# Fitting a nanobody to a Flavobacterium zinc ribbon protein

The surface our nanobody covers combines greasy methionines and leucines with exposed acidic side chains, spread over helices and neighbouring loops. It belongs to a putative zinc ribbon domain-containing protein from Flavobacterium. Every structure and change in binding described here is a computer prediction, not a measurement.

Target sequence: MENKILCQSCGMPLDTEAVKGTEKNGLKNNEYCKYCYENGAFKDSNMNLDEMRNNVKNQMKKLELHENAIQKAVNILPMLKRWKS

Starting nanobody: EVQLVESGGGVVQPGGSLRLSCAASGFTFYTPRDYWYRQAAGIERELIAAITGAGRTNYVDSVKGRFTISRDNSENTMYLQMNSLRAEDTGLYYCARLSVRINPVVGEVIGFLSWGQGTLVTVSS

Backbone model:
Amino acid sequence: MENKILCQSCGMPLDTEAVKGTEKNGLKNNEYCKYCYENGAFKDSNMNLDEMRNNVKNQMKKLELHENAIQKAVNILPMLKRWKS
Amino acid sequence: EVQLVESGGGVVQPGGSLRLSCAASGFTFYTPRDYWYRQAAGIERELIAAITGAGRTNYVDSVKGRFTISRDNSENTMYLQMNSLRAEDTGLYYCARLSVRINPVVGEVIGFLSWGQGTLVTVSS
Repeated sequence: MENKILCQSCGMPLDTEAVKGTEKNGLKNNEYCKYCYENGAFKDSNMNLDEMRNNVKNQMKKLELHENAIQKAVNILPMLKRWKS
Repeated sequence: EVQLVESGGGVVQPGGSLRLSCAASGFTFYTPRDYWYRQAAGIERELIAAITGAGRTNYVDSVKGRFTISRDNSENTMYLQMNSLRAEDTGLYYCARLSVRINPVVGEVIGFLSWGQGTLVTVSS
């Protein structure tokens, strides 16, 4: 995990500028993806951690990813900045 | 970036067997699908086998029962076991990997396909 930069909300890789979110001034944000964070705010400000876990799990199951990969993705979410404490 | 390198191609007699390997390296994404394609001279590259992360496989009719796609538990290597080879199986064999980013908030899956450079298989007497 330390060898890649992840969205601190949903865990998706931030490997290109195109997937990064933005601050109000239009500058790219290096901590959140554009699907979670735009114009300086979370797009889903009412979502809680359990809802995020379920959404990650459901999307990965739809794609037929290996169960071990699903478990890892769900288990990292509480460690992300958005969801800590 | 994901890089893929094929190996295991060569010359074999009709009825023979070959095992192709595809080694993946580079940045780690979720990889829900891996593929083998082949390209014979004068023909468009064709998909011949696919495998999901959960292990479900699909094949075109021309290779069904003769070829088996697999991948290891680490997802770093995938394989194509080729049995009962025929002259029409001659061609350049490519592995491909679908890598995805998943955003569960909006339900979007953003994928890209990575390709190897190919390994040549020649079936001749």

Numbering is sequential along each chain, with no antibody scheme. Each round mutates the running best, at first the starting nanobody, whose binding loops are CDR1, CDR2 and CDR3. Residues belong to the binder unless marked as the target's.

## Around the target's Asp15 and Leu65

Tyr30 in CDR1 rests on target Met60, Leu65 and Ala73. Arg101 in CDR3 lies against target Met12 and Val19 and forms a salt bridge, a pairing of opposite charges, with target Asp15. What do Tyr30Ile and Arg101His do together?

Predicted affinity falls steeply, and the binder cannot be reliably placed. Isoleucine lacks the broad ring and histidine is short and mostly uncharged, so either could be responsible.

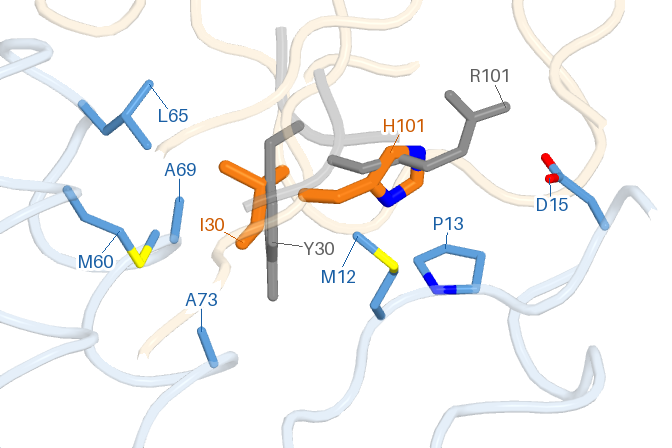
Arg101His and Tyr30Ile near target Met12, Asp15, Met60 and Leu65, with old side chains gray, new ones orange and target residues blue. In every panel, a dashed line is a polar contact in that particular model; some don't hold up in repeat predictions, and the text doesn't count them.

Phe29 touches target Pro13 and Asp15, while Arg56 in CDR2 pairs with target Glu64. How do Phe29Tyr and Arg56Lys fare?

The modelled interaction gets weaker. Tyr29 gains a hydrogen bond to target Asp15, but Lys56 makes no lasting contact. The lost salt bridge may outweigh the gain: keeping a charge does not guarantee keeping its partner.

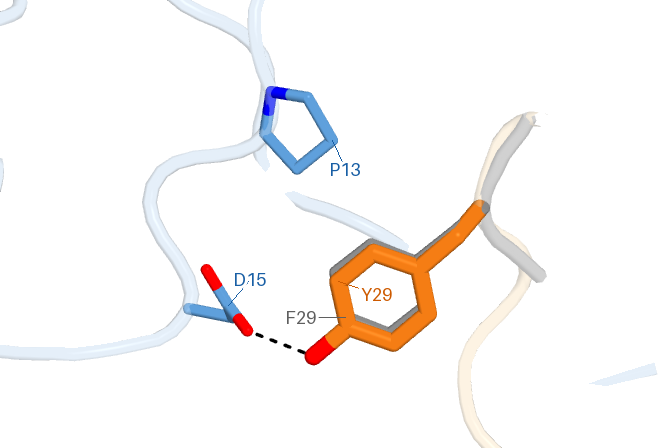
Phe29Tyr beside target Pro13 and Asp15.

## The target loop carrying Glu64

Gly53 shares a backbone-to-backbone hydrogen bond with target Glu64. What follows from Gly53Arg?

Predicted affinity falls a long way, with no dependable binding arrangement. Backbones this close probably leave little room for a large side chain.

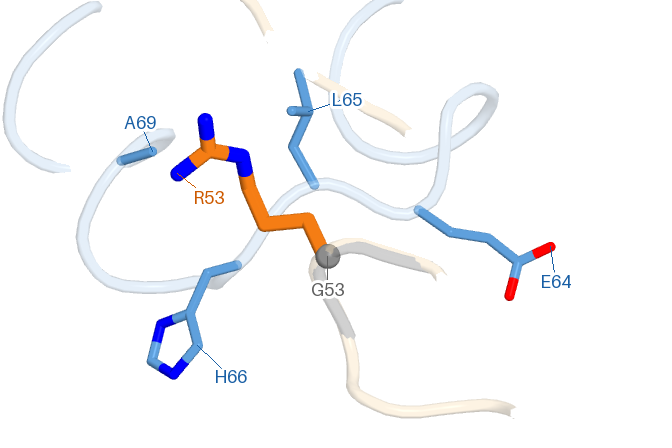
Gly53Arg, laid onto the earlier design's pose, near target Glu64, Leu65 and His66.

Pro32 sits against target Leu63 and Leu65. What does Pro32Arg do?

Predicted affinity stays about level, and the mutation is not kept. Arg32 only grazes the loop, Arg33 loses its bonds there, and Ile110 leaves target Tyr35. New contacts may compensate, from Tyr30 to target Ala69 and from Gly53 to the backbone of target His66.

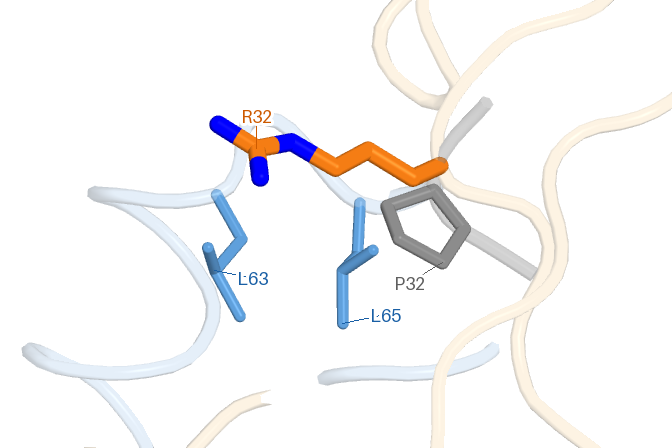
Pro32Arg beside target Leu63 and Leu65.

Arg33 hydrogen-bonds to the backbone of target Leu63 and pairs with target Glu64, while Glu108 brushes target Tyr35. What about Arg33Leu with Glu108Asp?

The modelled interaction gets much weaker, and the binder's position becomes uncertain. Leucine cannot make arginine's polar bonds, but the previous round lost those at no net cost, so they are an incomplete explanation.

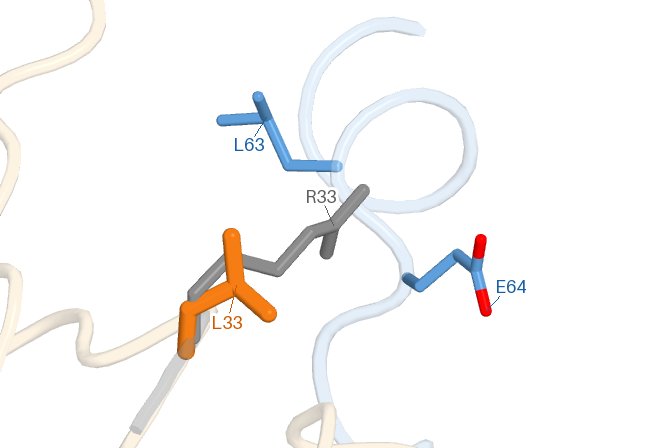
Arg33Leu beside target Leu63 and Glu64.

The backbone of Thr28 bonds to target Lys4, and Thr52 touches target Glu64, the partner of Arg56. Where do Thr28Ser, Thr52Asn and Arg56His lead?

They lead to a large fall in predicted affinity and no trustworthy complex. A disturbed hold on target Glu64 is plausible, though the three effects cannot be separated.

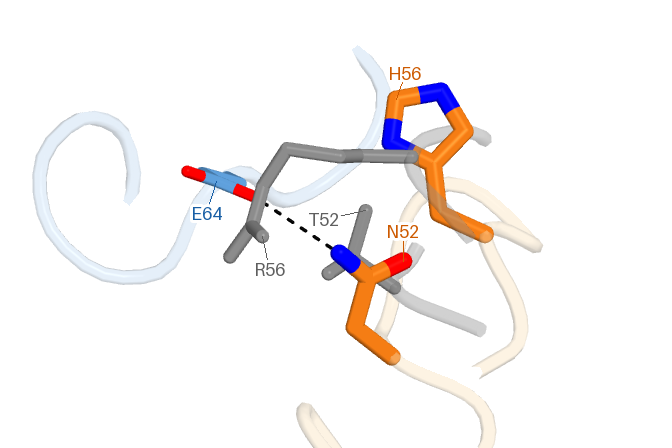
Thr52Asn and Arg56His around target Glu64.

Suppose only Thr52 changes, where it leans on target Glu64. How does Thr52Arg do?

Predicted affinity falls, with no clear placement. A positive charge near an acid helps only if it fits, and arginine may be too long here.

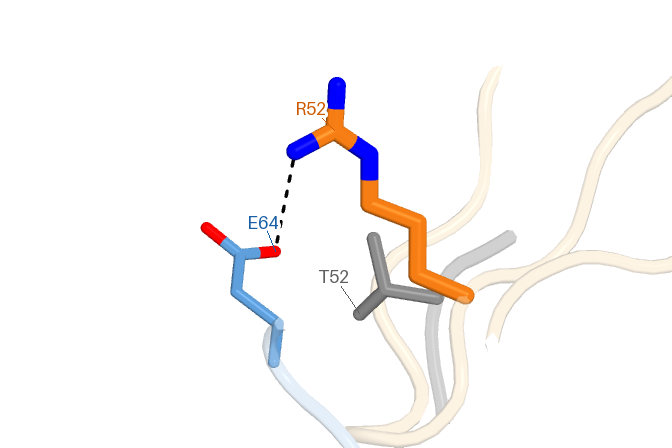
Thr52Arg beside target Glu64.

Tyr30 covers target Met60, Leu65 and Ala73, Thr31 skims that same leucine, and Gly53 bonds to target Glu64. What comes of Tyr30Ile, Thr31Glu and Gly53Ala?

The result is a far weaker modelled interaction, without a settled geometry. Losing the ring, putting a charge near leucine and crowding the backbone could each contribute.

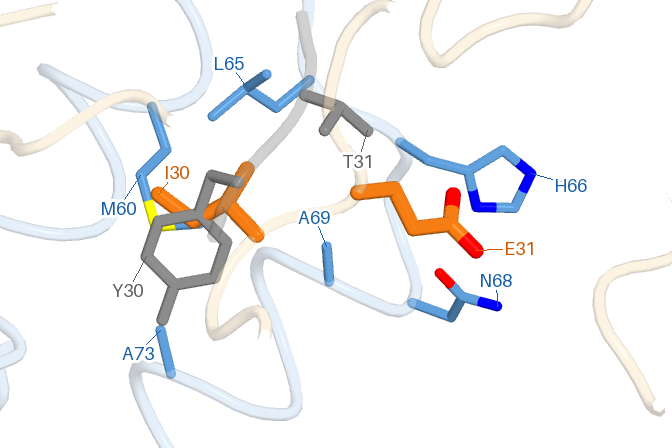
Tyr30Ile and Thr31Glu near target Met60, Leu65, His66 and Ala73.

## CDR3 and the surface around the target's Tyr35

Val105 nestles against target Cys36, Asp44 and Met52. What happens with Val105His?

Predicted affinity rises, and this becomes the running best. His105 hydrogen-bonds to target Asp44 and the backbone of target Tyr35, and touches target Met47. Satisfying these polar groups, which valine's side chain cannot do, seems to outweigh Val106 and Ile110 slipping off target Tyr35.

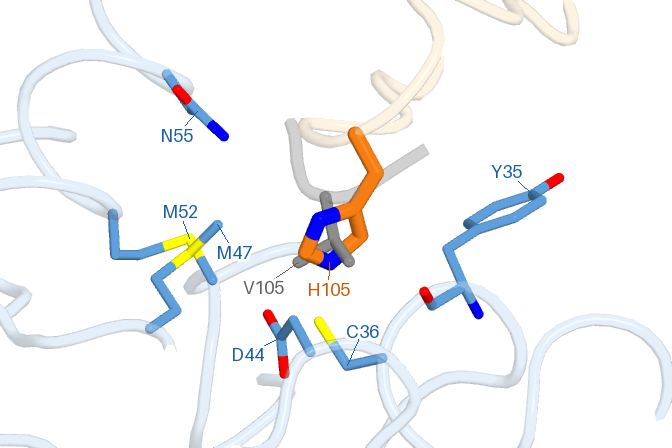
Val105His among target Tyr35, Cys36, Asp44, Met47 and Met52.

Thr28 now only brushes target Lys4 and Pro13, Arg56 still pairs with target Glu64, and Asn103 lies on target Tyr35. What do Thr28Ile, Arg56Ala and Asn103Trp bring?

The modelled interaction weakens, and no reliable complex emerges. Alanine gives up the salt bridge and tryptophan may crowd CDR3, but neither is tested alone.

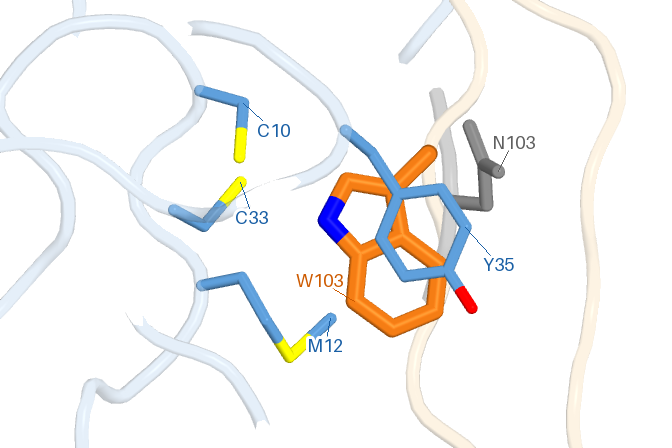
Asn103Trp near target Cys10, Met12, Cys33 and Tyr35.

Arg101 touches target Met12 and Val19 and pairs with target Asp15. What does Arg101Lys do by itself?

Predicted affinity falls. Lysine keeps the salt bridge and the methionine contact but misses target Val19. Its smaller surface may be a drawback in this particular design, despite added contacts from Phe29 and Val106.

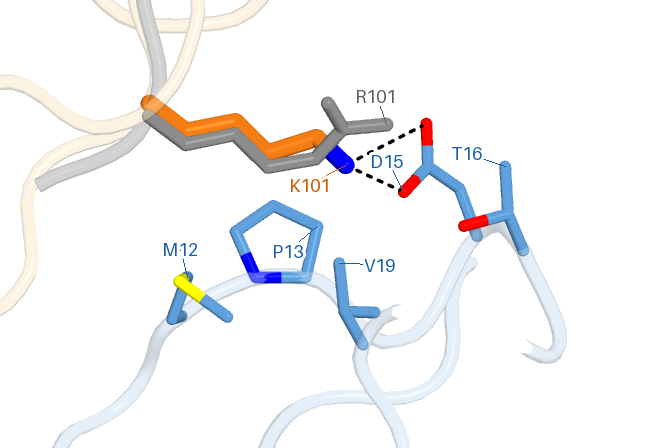
Arg101Lys near target Met12, Asp15 and Val19.

Glu108 makes only glancing contact with target Tyr35. How does Glu108Phe turn out?

It weakens the modelled interaction. Yet Phe108 settles on target Leu63, and Phe29, Val106 and Val109 all gain contacts, so the contacts do not explain this result.

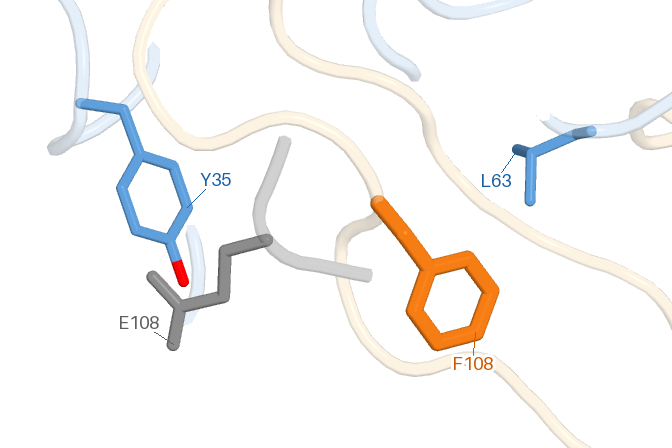
Glu108Phe with target Tyr35 and Leu63.

## CDR1 and CDR3, from the target's Asp15 to its Leu63

In the running best, Phe29 rests on target Asp15, and Tyr30 on target Met60 and Leu65. What is the effect of Phe29Arg with Tyr30Phe?

Predicted affinity falls sharply, leaving the binder without a convincing position. The ring at 29, the hydroxyl at 30, or both may matter.

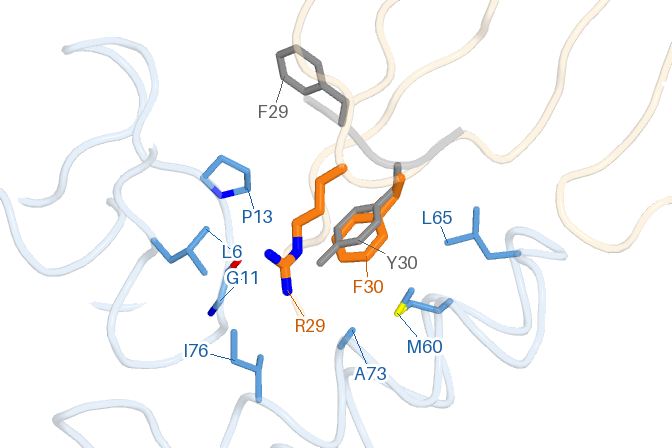
Tyr30Phe and Phe29Arg near target Pro13, Met60, Leu65 and Ala73.

Pro32 touches target Leu63 and Leu65, Ile110 scarcely reaches target Tyr35, and Leu113 has no stable target partner. What if we combine Pro32Arg, Ile110Glu and Leu113Arg?

The modelled interaction gets stronger, and all three are carried forward. Arg32 lies along target Leu63, while Glu110 and Arg113 make no lasting target contact. Tyr30, framework Glu75 and Ile102 pick up target Ala69, His66 and Leu65 respectively, as Phe29 and Arg33 lose their holds. Pro32Arg alone was neutral earlier, so the gain may come from the combination repositioning the loops.

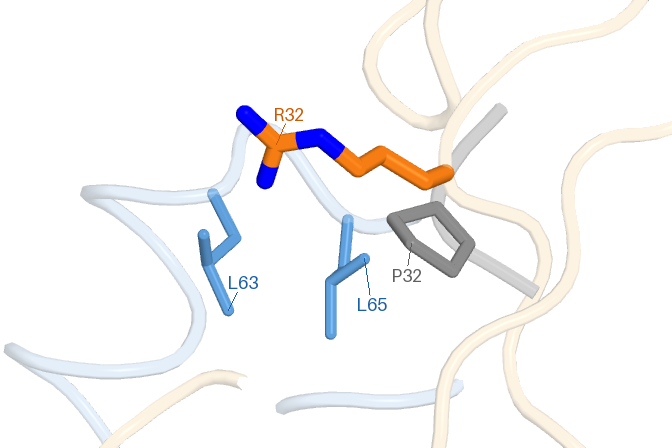
Pro32Arg next to target Leu63 and Leu65.

Phe29 now lacks a steady partner, and Arg101 retains only its salt bridge to target Asp15. What do Phe29Tyr and Arg101Lys do here?

Predicted affinity rises greatly, and both join the running best. Tyr29 rests on target Asp15 and hydrogen-bonds to it, while Lys101 pairs with the same acid and lies against target Met12 and Pro13. Each mutation appeared in a losing round, so their value probably depends on each other or on the changes kept since. This time, Arg56 also stays in place.

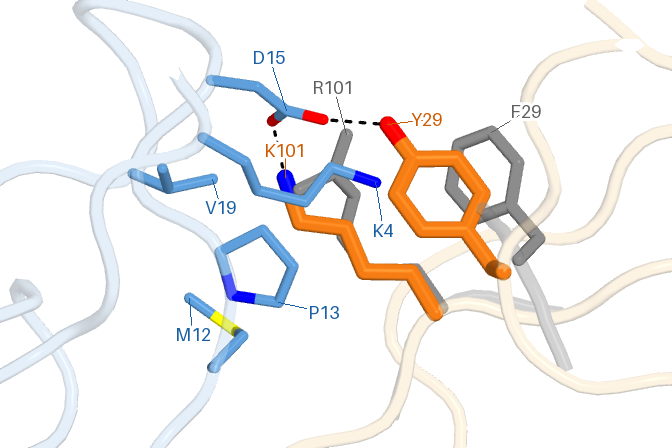
Arg101Lys and Phe29Tyr around target Met12, Pro13 and Asp15.

## The target's Glu64 and the adjoining helix

Gly53 and Arg56 still hold target Glu64 by a backbone bond and a salt bridge. How do Gly53Tyr and Arg56Tyr fare?

The modelled interaction becomes far weaker. Tyr53 touches target Leu65 and His66, but Tyr56 hardly reaches target Glu64, and Thr52 and Ala54 lose their packing against it. Aromatic surface seems a poor substitute for that close polar fit.

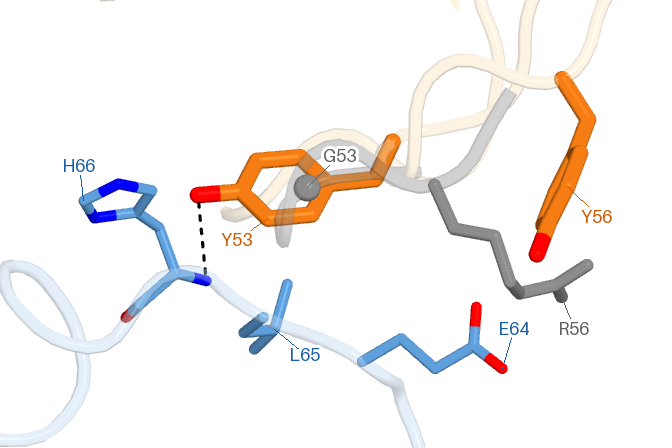
Gly53Tyr and Arg56Tyr near target Glu64, Leu65 and His66.

Asn103 touches target Met12 and Tyr35, and Val106 shares that tyrosine. What follows from Asn103Gly and Val106Gly?

Predicted affinity falls heavily. Both glycines make only faint contacts, Pro104 shifts toward target Tyr35 and Cys36, and Ile102 leaves target Leu63. The pair probably removes packing and loosens CDR3 at once.

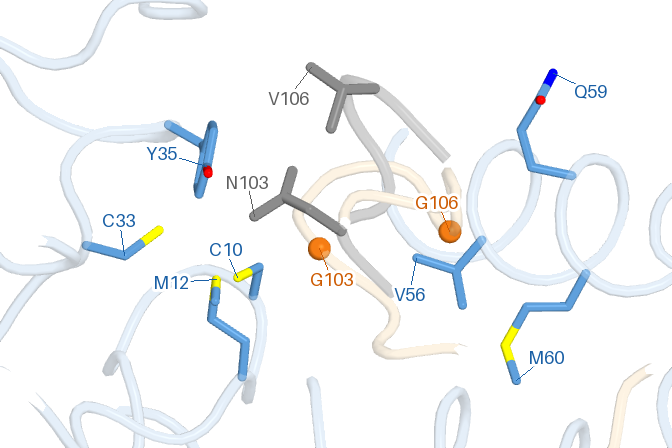
Asn103Gly and Val106Gly near target Met12, Tyr35, Val56 and Met60.

Thr28 lightly touches target Lys4, and Ile102 lies on target Leu63 and Leu65. What about Thr28Trp with Ile102Met?

Predicted affinity is essentially unchanged, so the running best stands. Trp28 spreads over target Lys4, Pro13 and Asp15, and Met102 meets target Met60 and Leu63. Both may be tolerated, or their effects may cancel.

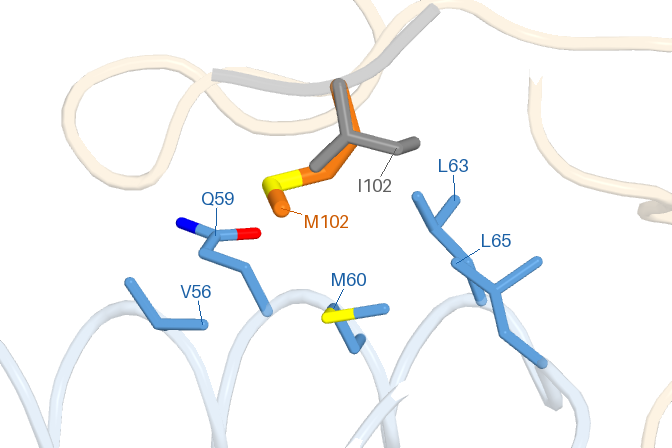
Ile102Met near target Met60, Leu63 and Leu65.

## The whole interface

The best design overall carries Phe29Tyr, Pro32Arg, Arg101Lys, Val105His, Ile110Glu and Leu113Arg. Its predicted affinity is far above that of the start, and its interface is modelled with confidence.

Final nanobody: EVQLVESGGGVVQPGGSLRLSCAASGFTYYTRRDYWYRQAAGIERELIAAITGAGRTNYVDSVKGRFTISRDNSENTMYLQMNSLRAEDTGLYYCARLSVKINPHVGEVEGFRSWGQGTLVTVSS

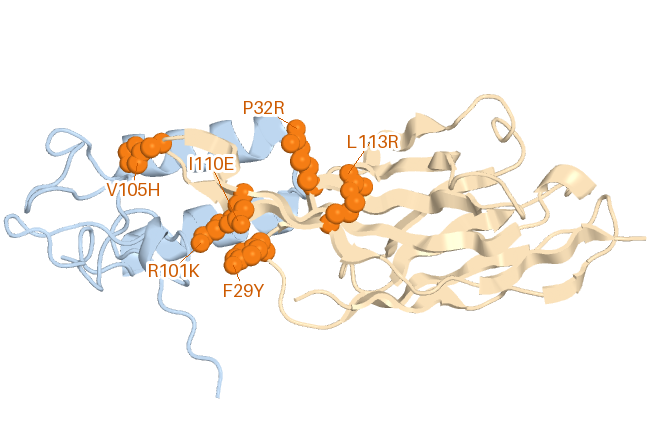
The final complex, with the target pale blue, the binder pale orange and side chains that differ from the start as orange spheres.

What does this target want from a binder? The predictions favor well-fitted partners for its acids. Target Asp15 takes a hydroxyl-bearing ring at 29 together with lysine at 101. Target Asp44 takes a hydrogen-bonding histidine at 105, the only gain traced to a single mutation. Target Glu64 takes compact residues at 52 to 54, including Gly53, with arginine at 56.

Between the acids, the predictions favor covering nonpolar surface: Tyr30 on target Met60 and Leu65, a hydrophobic side chain at 102 near target Leu63, Pro104 against target Met52 and Val56, and Asn103 and Val106 on target Tyr35. Arg32, Glu110 and Arg113 are supported only as a group.

They argue against bulk at 52 or 53, paired glycines at 103 and 106, and phenylalanine at 108. Replacing Tyr30, Arg33 or Arg56 also looks risky, although each was changed only alongside other mutations.